# A nanobody against a Caulobacter RelE/ParE family toxin

The target, a type II toxin-antitoxin system RelE/ParE family toxin from Caulobacter: MPPAAVAPQARRELLAASTWISGDSPRAALRLMETFLAAADALGRNPHLGQEQPDIVRPPYRLLRLRGFPYVLAYDPSRNPPVIARVLHGARDLAEALKSL

The starting nanobody (VHH): QVQLQESGGGLVQPGGSLRLSCAASGSSSSIAFAGWYRQAPGKQREPVAISTTVGNTNYAEPVKGRFTISRDNAQNKVYLQMNSLKPEDTAVYYCWLLRENDERFSWGQGTQVTVSS

Predicted complex (target, then binder):
């Protein structure tokens, strides 16, 4: 049961989120990473945990909100392990940001 | 893919120090994210420290000022220097990392730290 993999763009987006949060709250940056790892682990065990939202992202991608943070994961559950493709702030226009998937 | 090997745990008296290390087998690229978490018997695991490639380090409140995470990207190693150890630091310590060229997290099997007189 390996955790979900992290695509290069998602890795860069996670780093940006962690860096931004760390400037305001180092404790919250630690919690972000803990929450992300827990989510990756959960997606490895349960690839369909997130929601399909075809108005926002094309199948087979699903969306999973990080608990306690304004970030949304877009991931491909059909890969083995599942692959987290994006880590986006939920205030963004997600449909626009996810067009390239 | 890459397996992690933790070392440096053991039995130490209160006030003592230990240095944990975490090495990835197979030689690889620089570490983008690395961290340590710990789990005491009967408790949920809890984060201890993280380090990122841009130099941010963040620590859990109970270990601030006593623990230091560091990295050796050339040798693909991560360290946790633990000073002023207390009985409540007793746990299995696990490392994890994500390298620049990998899409997969690597997790260690853990190393026991026991702080007891």
């Amino acid at each position: 049961m390996p955790p979900a993999a992290v695509a290069p763009q998602a890795r860069r987006e996670l780093l940006a989120a962690s860096t931004w949060i760390s400037g305001d709250s180092p404790r919250a940056a630690l919690r972000l990473m803990e929450t992300f790892l827990a989510a990756a682990d959960a997606l490895g065990r349960n690839p369909h945990l997130g929601q399909e939202q075809p108005d926002i992202v094309r199948p087979p991608y699903r969306l999973l909100r990080l608990r306690g943070f304004p970030y949304v994961l877009a991931y491909d559950p059909s890969r083995n392990p599942p692959v987290i493709a994006r880590v986006l702030h939920g205030a963004r226009d997600l449909a626009e940001a996810l067009k390239s998937l | 893919q890459v397996q992690l090997q933790e070392s440096g745990g053991g039995l130490v008296q209160p006030g003592g120090s230990l240095r944990l290390s975490c090495a990835a087998s197979g030689s690889s690229s620089s570490i983008a994210f690395a961290g340590w978490y710990r789990q005491a018997p009967g408790k949920q695991r809890e984060p201890v420290a993280i380090s990122t490639t841009v130099g941010n380090t963040n620590y859990a409140e109970p270990v601030k000022g006593r623990f230091t995470i560091s990295r050796d990207n050339a040798q693909n190693k991560v360290y946790l220097q633990m000073n002023s150890l207390k009985p409540e630091d007793t746990a299995v310590y696990y490392c994890w990392l994500l390298r620049e060229n990998d899409e997969r997290f690597s997790w260690g099997q853990g190393t026991q730290v026991t702080v007891s007189s």

The site is a helical face of the toxin, running from Pro8 to Ala40, together with loop residues such as Val6. It combines hydrophobic side chains, including Leu15, Leu30, Met33 and Leu37, with polar ones such as Arg11, Thr19 and Ser22. Numbering is sequential along each chain and follows no antibody scheme.

Nothing here is measured: every structure and every effect on binding is a prediction. Each variant carries substitutions in the nanobody and is compared with the parent, the best design so far.

## CDR2 and CDR3 along the helical face

Do p.Asn58Lys, p.Tyr59Leu and p.Glu100Leu together leave binding intact? No, they are predicted to impair it severely. In the parent's CDR2, Asn58 hydrogen-bonds to target Ser22 and rests on Pro26, while Tyr59 grazes target Leu30. In CDR3, Glu100 makes a salt bridge and a backbone hydrogen bond with target Arg11. The variant has no reliable pose, and the blame cannot be divided.

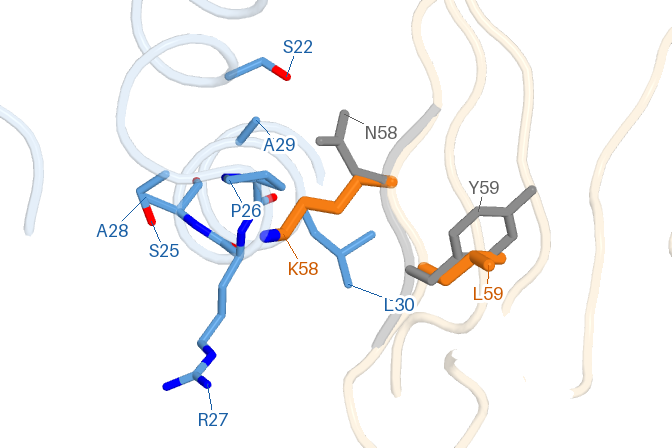
Here p.Asn58Lys and p.Tyr59Leu are overlaid on the parent's pose near target Ser22, Pro26 and Leu30, with old side chains gray, new ones orange and target residues blue. Only one of the repeated predictions is pictured each time, with dashes for its possible hydrogen bonds; some don't hold up in repeat predictions, and the text doesn't count them.

True or false: with p.Glu100Leu alone, the nanobody binds less tightly than the parent. True, it is predicted to bind far less tightly, again without a convincing pose. Leucine cannot form a salt bridge with target Arg11, which may contribute, though this does not show that the position needs an acid.

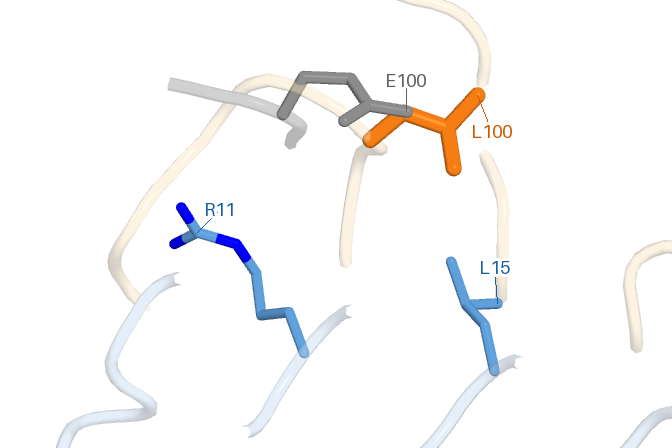
The p.Glu100Leu substitution is shown with target Arg11 and Leu15.

Does the variant with p.Thr53Pro, p.Leu98Phe and p.Arg99Trp bind more tightly than the parent? No, far less tightly in the model. The parent's Leu98 lies against target Val6 and Arg11, while Thr53 and Arg99 only brush target Leu15 and Arg11, respectively. Proline could strain CDR2, or the aromatic rings could crowd CDR3, but no dependable pose is available to tell.

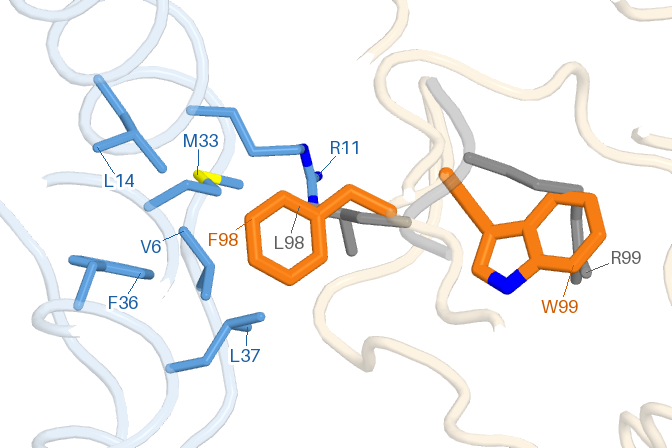
The p.Leu98Phe and p.Arg99Trp substitutions appear with target Val6, Arg11 and Met33.

## CDR2 beside Thr19 and Ser22, with CDR3 nearby

Does p.Asn56Arg leave binding intact? No, it impairs predicted binding. The asparagine hydrogen-bonds to target Thr19, whereas arginine merely leans on it, and binder Glu103 also loses touch with target Pro8. A short amide seems better matched to this hydroxyl than a long, charged chain.

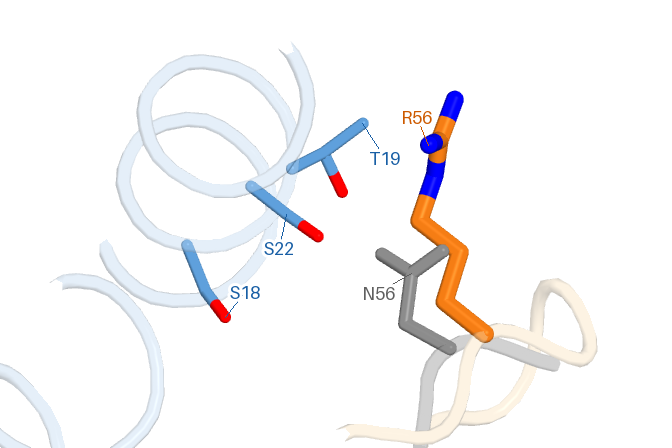
The p.Asn56Arg substitution is shown beside target Ser18, Thr19 and Ser22.

True or false: the variant with p.Thr52Val, p.Gly55Asp and p.Glu103Thr binds less tightly than the parent. True, its computed binding is weaker. Position 52 trades target Leu15 for Ser18, and position 55 makes no lasting contact either way. Thr103 keeps the backbone pairing and packing with target Val6 but gives up Ala7 and Pro8. Binder Val54 also leaves target Leu15, and both CDR2 hydrogen bonds, to target Thr19 and Ser22, disappear. The loop may have shifted as a whole.

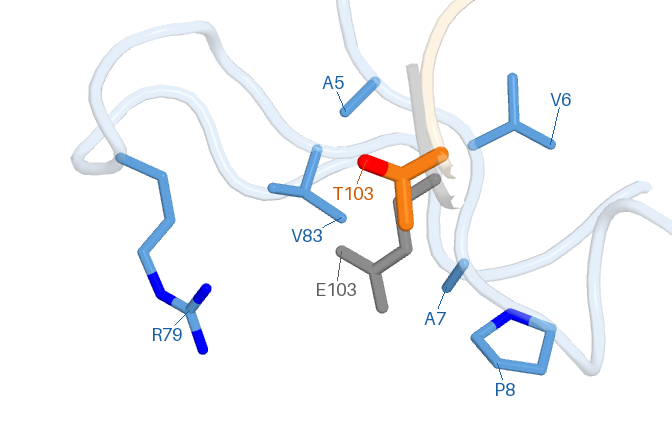
The p.Glu103Thr substitution is shown with target Val6, Ala7 and Pro8.

Do p.Asn58Gln, p.Trp96Leu and p.Phe105Asn make the nanobody bind more tightly? No, predicted binding is far weaker, and no credible pose emerges. In the parent, Trp96 covers target Met33 and Leu37, and Phe105 meets target Val6, Phe36 and Leu37. Replacing both rings plausibly strips this hydrophobic patch of its cover, although lengthening the amide that faces target Ser22 may also matter.

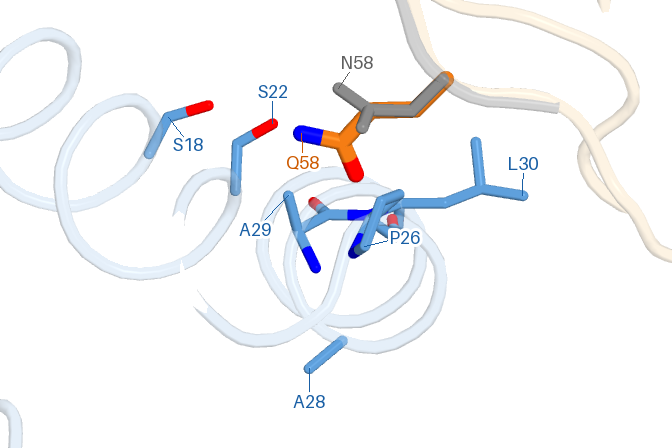
The p.Asn58Gln substitution is overlaid on the parent's pose near target Ser22 and Pro26.

## Around Val6, Arg11 and Leu37

Does p.Phe105Ile leave binding intact? Yes, and it is predicted to improve it greatly. Isoleucine retains target Val6 and Leu37 but no longer reaches Phe36, and binder Arg104 parts from target Pro81. Lost contacts do not explain a gain; perhaps the compact, branched side chain seats more comfortably than a ring. This variant becomes the parent.

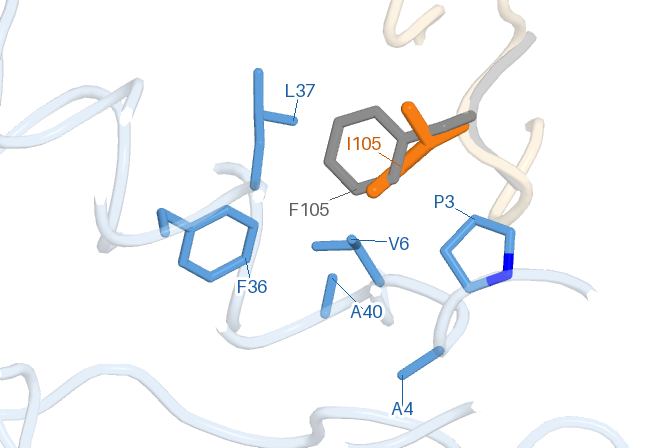
The p.Phe105Ile substitution is shown among target Val6, Phe36 and Leu37.

True or false: the p.Asn101Asp variant binds less tightly than the parent. False; predicted binding is roughly equal. Asn101 only skims target Arg11, and aspartate has no persistent partner, as expected of a peripheral position. Binder Thr53 loses a contact with target Leu15 at no evident cost. The parent stays.

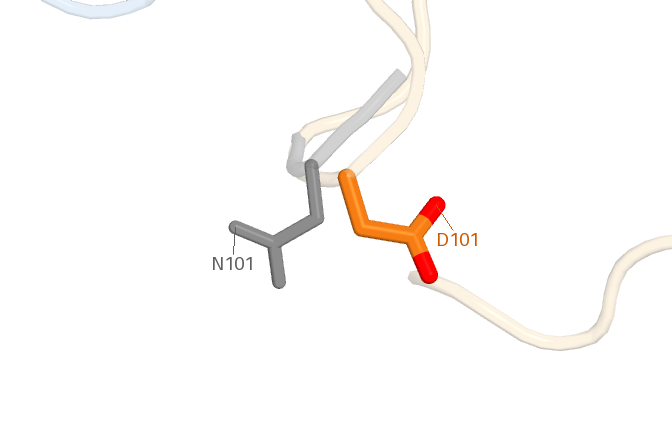
The p.Asn101Asp substitution is shown with no target residue close enough to draw.

Does the p.Leu98Glu variant bind more tightly than the parent? No, it is expected to bind far less tightly, and its pose is unresolved. An acid might seem a natural partner for target Arg11, but leucine also packs against target Val6. The likely problem is burying a charge where a nonpolar side chain fits.

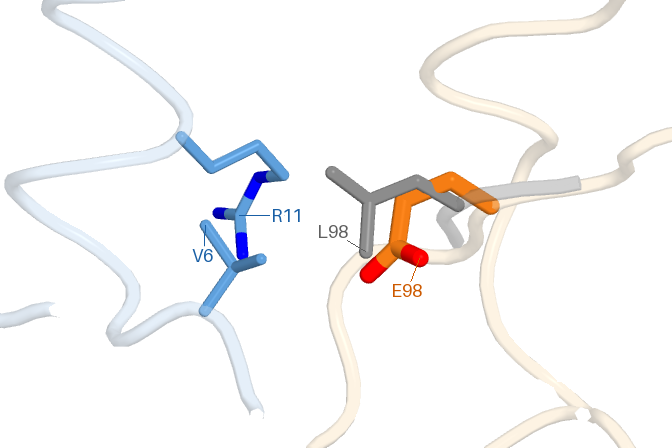
The p.Leu98Glu substitution is overlaid on the parent's pose beside target Val6 and Arg11.

Do p.Phe33Tyr, p.Leu98Val and p.Glu103Asp leave binding intact? No, modelled binding falls sharply, with no trustworthy pose. The parent's Phe33, in CDR1, nestles among target Leu14, Leu15 and Met33, where a hydroxyl may be unwelcome. Valine shortens the reach toward target Val6 and Arg11, and aspartate shortens the side chain lying along target Val6 to Pro8. No single cause can be isolated.

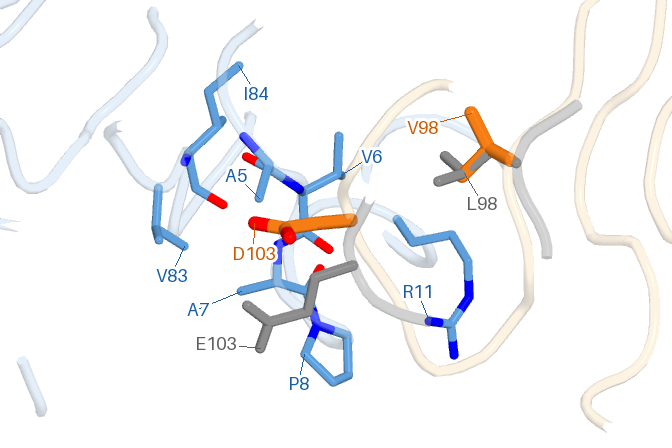
The p.Leu98Val and p.Glu103Asp substitutions are overlaid on the parent's pose near target Val6, Pro8 and Arg11.

True or false: the p.Ala32Gln variant binds less tightly than the parent. True, according to the prediction. Glutamine keeps this CDR1 position against target Arg11 and adds a hydrogen bond to it. Binder Asp102 gains a backbone hydrogen bond to the same arginine, and Glu103 gains a salt bridge with target Arg79 while leaving Pro8. These mostly added contacts do not account for the decline.

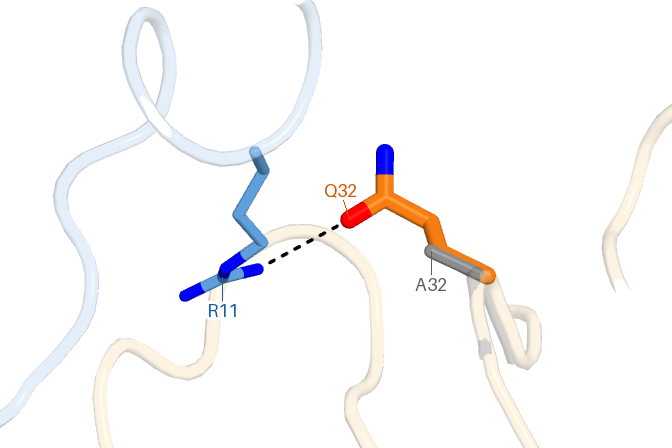
The p.Ala32Gln substitution is shown beside target Arg11.

Does the p.Ile105Val variant bind more tightly than the parent? No, less tightly in the model. Valine, one carbon smaller, still touches target Leu37 but loses Val6. With the phenylalanine result, this suggests a narrow size preference, with isoleucine just spanning the two target residues.

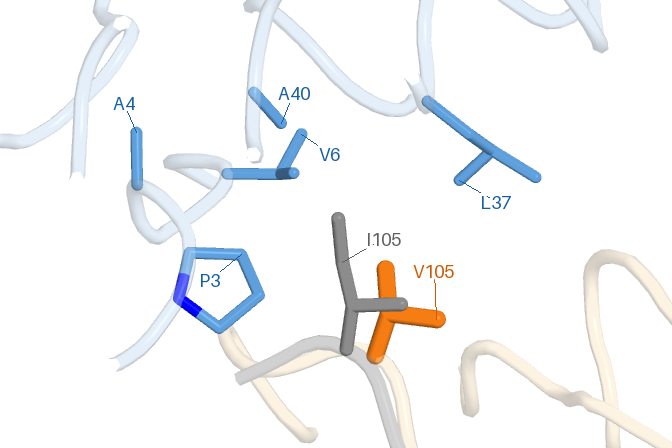
The p.Ile105Val substitution is shown with target Val6 and Leu37.

Does p.Glu100Arg leave binding intact? No, it is predicted to impair it severely. In this parent Glu100 has only slight contact with target Arg11, and the new arginine actually makes a backbone hydrogen bond to it. That bond does not explain the loss, but repulsion between neighbouring positive charges might.

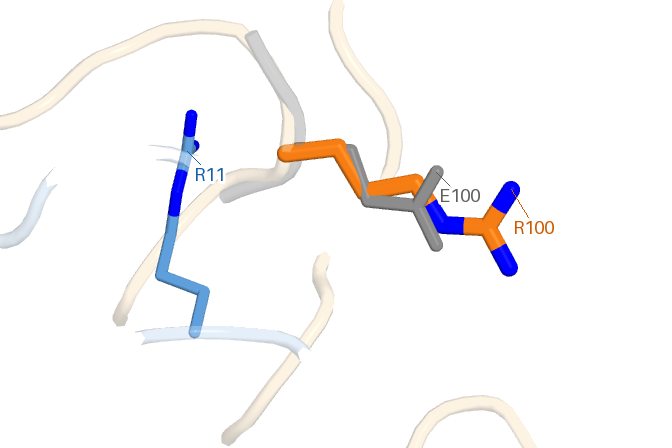
The p.Glu100Arg substitution is shown beside target Arg11.

## The surface around Ser22 and Pro26

True or false: the p.Asn58Phe variant binds less tightly than the parent. True, predicted binding weakens. The ring spreads over target Ser22, Pro26, Ala29 and Leu30 but forfeits asparagine's hydrogen bond to Ser22, and binder Thr53 slips off target Leu15. The broader packing apparently does not repay these losses.

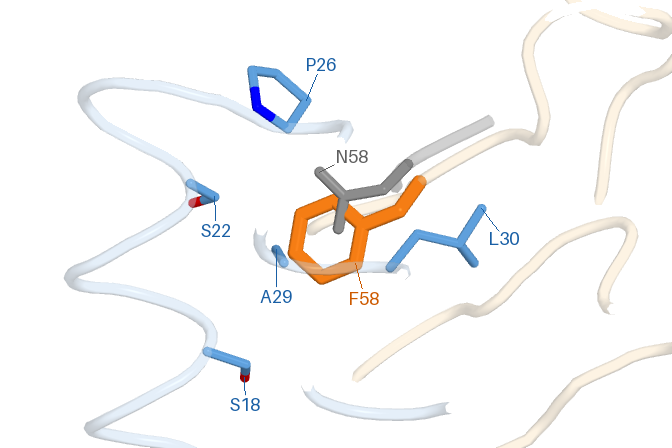
The p.Asn58Phe substitution is shown with target Ser22, Pro26, Ala29 and Leu30.

Does the variant with p.Asn58Tyr and p.Arg99Lys bind more tightly than the parent? No, about as tightly by the prediction. Tyrosine covers the same target residues as phenylalanine, also without the hydrogen bond, and lysine grazes target Arg11 as arginine does. Binder Glu61 picks up target Arg27, while Trp96 loses target Met33 and Trp107 loses target Leu37. Either tyrosine suits this edge better than phenylalanine or lysine offsets its cost. Neither substitution is kept.

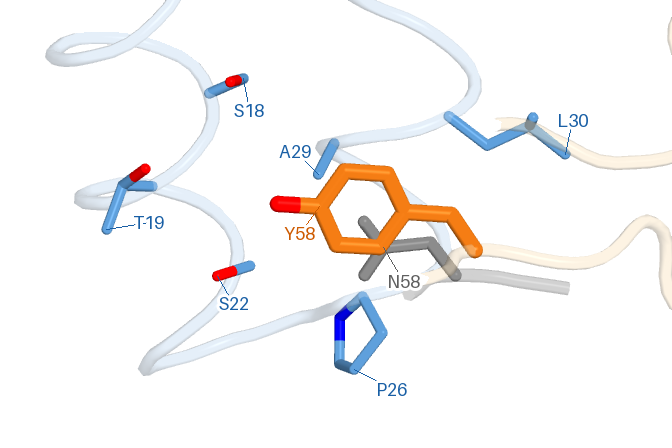
The p.Asn58Tyr substitution is shown with target Ser22, Pro26, Ala29 and Leu30.

## CDR1 and CDR3 around Arg11 and Leu15

Do p.Phe33Trp, p.Leu98Glu and p.Glu100Asp leave binding intact? No, computed binding is far poorer, with no settled pose. Glu98 is already damaging by itself and could be sufficient. Little can therefore be learned about a larger ring against target Leu14, Leu15 and Met33, or a shorter acid near target Arg11.

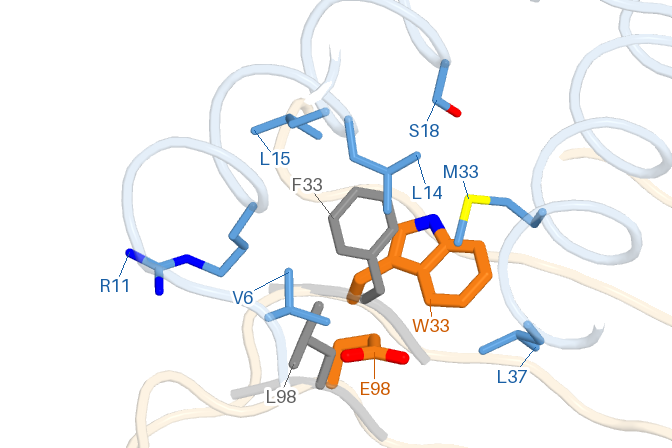
The p.Phe33Trp and p.Leu98Glu substitutions are overlaid on the parent's pose near target Val6, Arg11, Leu15 and Met33.

True or false: the variant with p.Arg99Lys and p.Asn101Asp binds less tightly than the parent. False; it is predicted to bind more tightly. Lys99 still only brushes target Arg11, and Asp101 gives up asparagine's faint contact, so the contacts offer no explanation. Asp101 alone is about neutral, and Lys99 is never tested alone. The pair becomes part of the parent.

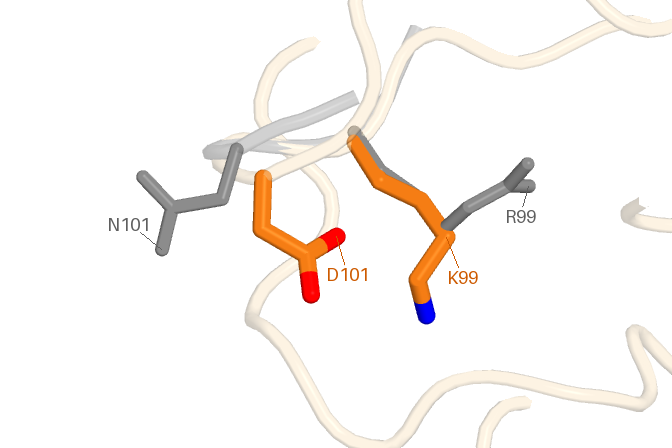
The p.Arg99Lys and p.Asn101Asp substitutions are shown with no target residue close enough to draw.

Does the variant with p.Phe33Val and p.Glu103Arg bind more tightly than the parent? No, far less tightly in the model, which finds no reliable pose. Valine could leave a gap against target Leu14, Leu15 and Met33. Arginine replaces an acid lying along target Val6 to Pro8 and brings positive charge near target Arg11. Either could be responsible.

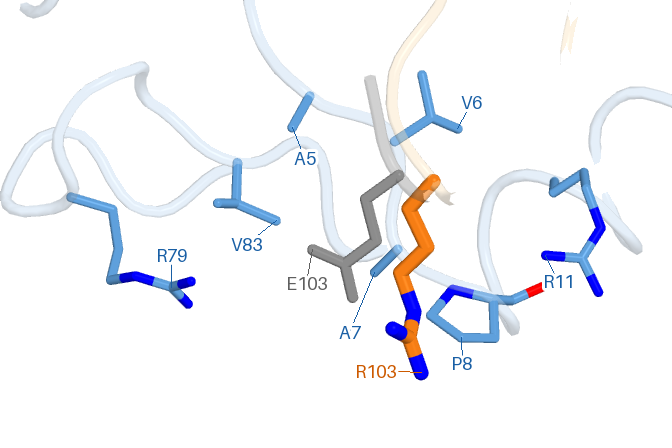
The p.Glu103Arg substitution is overlaid on the parent's pose near target Val6, Arg11 and Arg79.

Do p.Lys99Ser, p.Glu100Trp and p.Glu103Asp leave binding intact? Yes, and they improve predicted binding. Ser99 turns a glancing contact with target Arg11 into a backbone hydrogen bond, and binder Asp102 gains one too. Trp100 keeps the backbone bond and packing that Glu100 has with Arg11 in this parent, and extends onto target Arg12 and Leu15. Asp103 retains its hold on target Val6, releases Ala7 and Pro8, and forms a salt bridge with Arg11, while binder Ala32 loses contact with that arginine.

The loop now seems to give Arg11 both an aromatic surface and a countercharge, which may be why it can spare Glu100. The credit belongs to the group, and all three substitutions are kept.

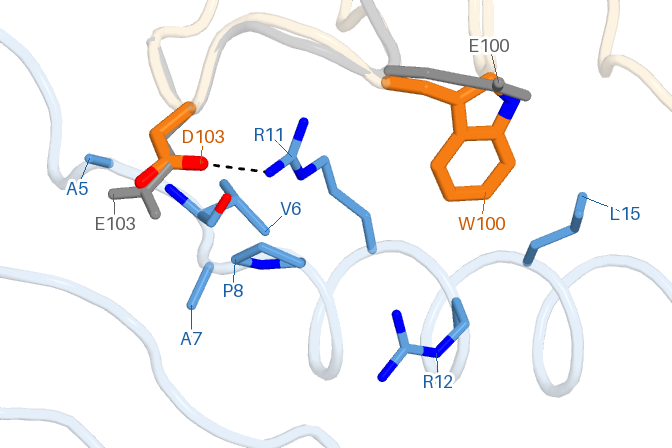
The p.Glu100Trp and p.Glu103Asp substitutions are shown with target Val6, Arg11, Arg12 and Leu15.

## What this target wants

The best design overall is this last variant: QVQLQESGGGLVQPGGSLRLSCAASGSSSSIAFAGWYRQAPGKQREPVAISTTVGNTNYAEPVKGRFTISRDNAQNKVYLQMNSLKPEDTAVYYCWLLSWDDDRISWGQGTQVTVSS

It differs from the start by p.Arg99Ser, p.Glu100Trp, p.Asn101Asp, p.Glu103Asp and p.Phe105Ile, all in CDR3. Its predicted binding is far better, and its interface is modelled with confidence.

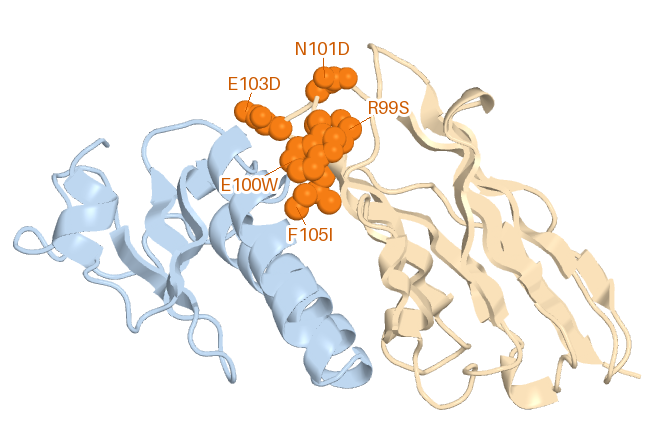
The whole final complex is shown with the target pale blue, the binder pale orange and the side chains that differ from the start as orange spheres.

The predictions favor hydrophobic cover over the target's Val6, Leu14, Leu15, Leu30, Met33 and Leu37. Binder Phe33, Ile50, Trp96, Leu98 and Ile105 supply much of it, helped by CDR2 residues 52 to 54 and framework Tyr37, Pro47 and Trp107. The clearest preferences are isoleucine over phenylalanine or valine at 105, and leucine over glutamate at 98. Phe33 and Trp96 look worth keeping, although they are only ever replaced alongside other residues.

Around target Arg11, the predictions favor backbone hydrogen bonds from binder positions 99, 100 and 102, with Trp100 for packing and Asp103 for charge, as a set. Position 103 also pairs its backbone with target Val6. On the CDR2 side, they favor asparagine at 58 for target Ser22, with tyrosine a possible alternative, and asparagine over arginine at 56.

They disfavor arginine or leucine at 100, glutamine at 32 and phenylalanine at 58. Extra contacts alone are a poor guide here, since the fit and charge of each side chain appear to matter more.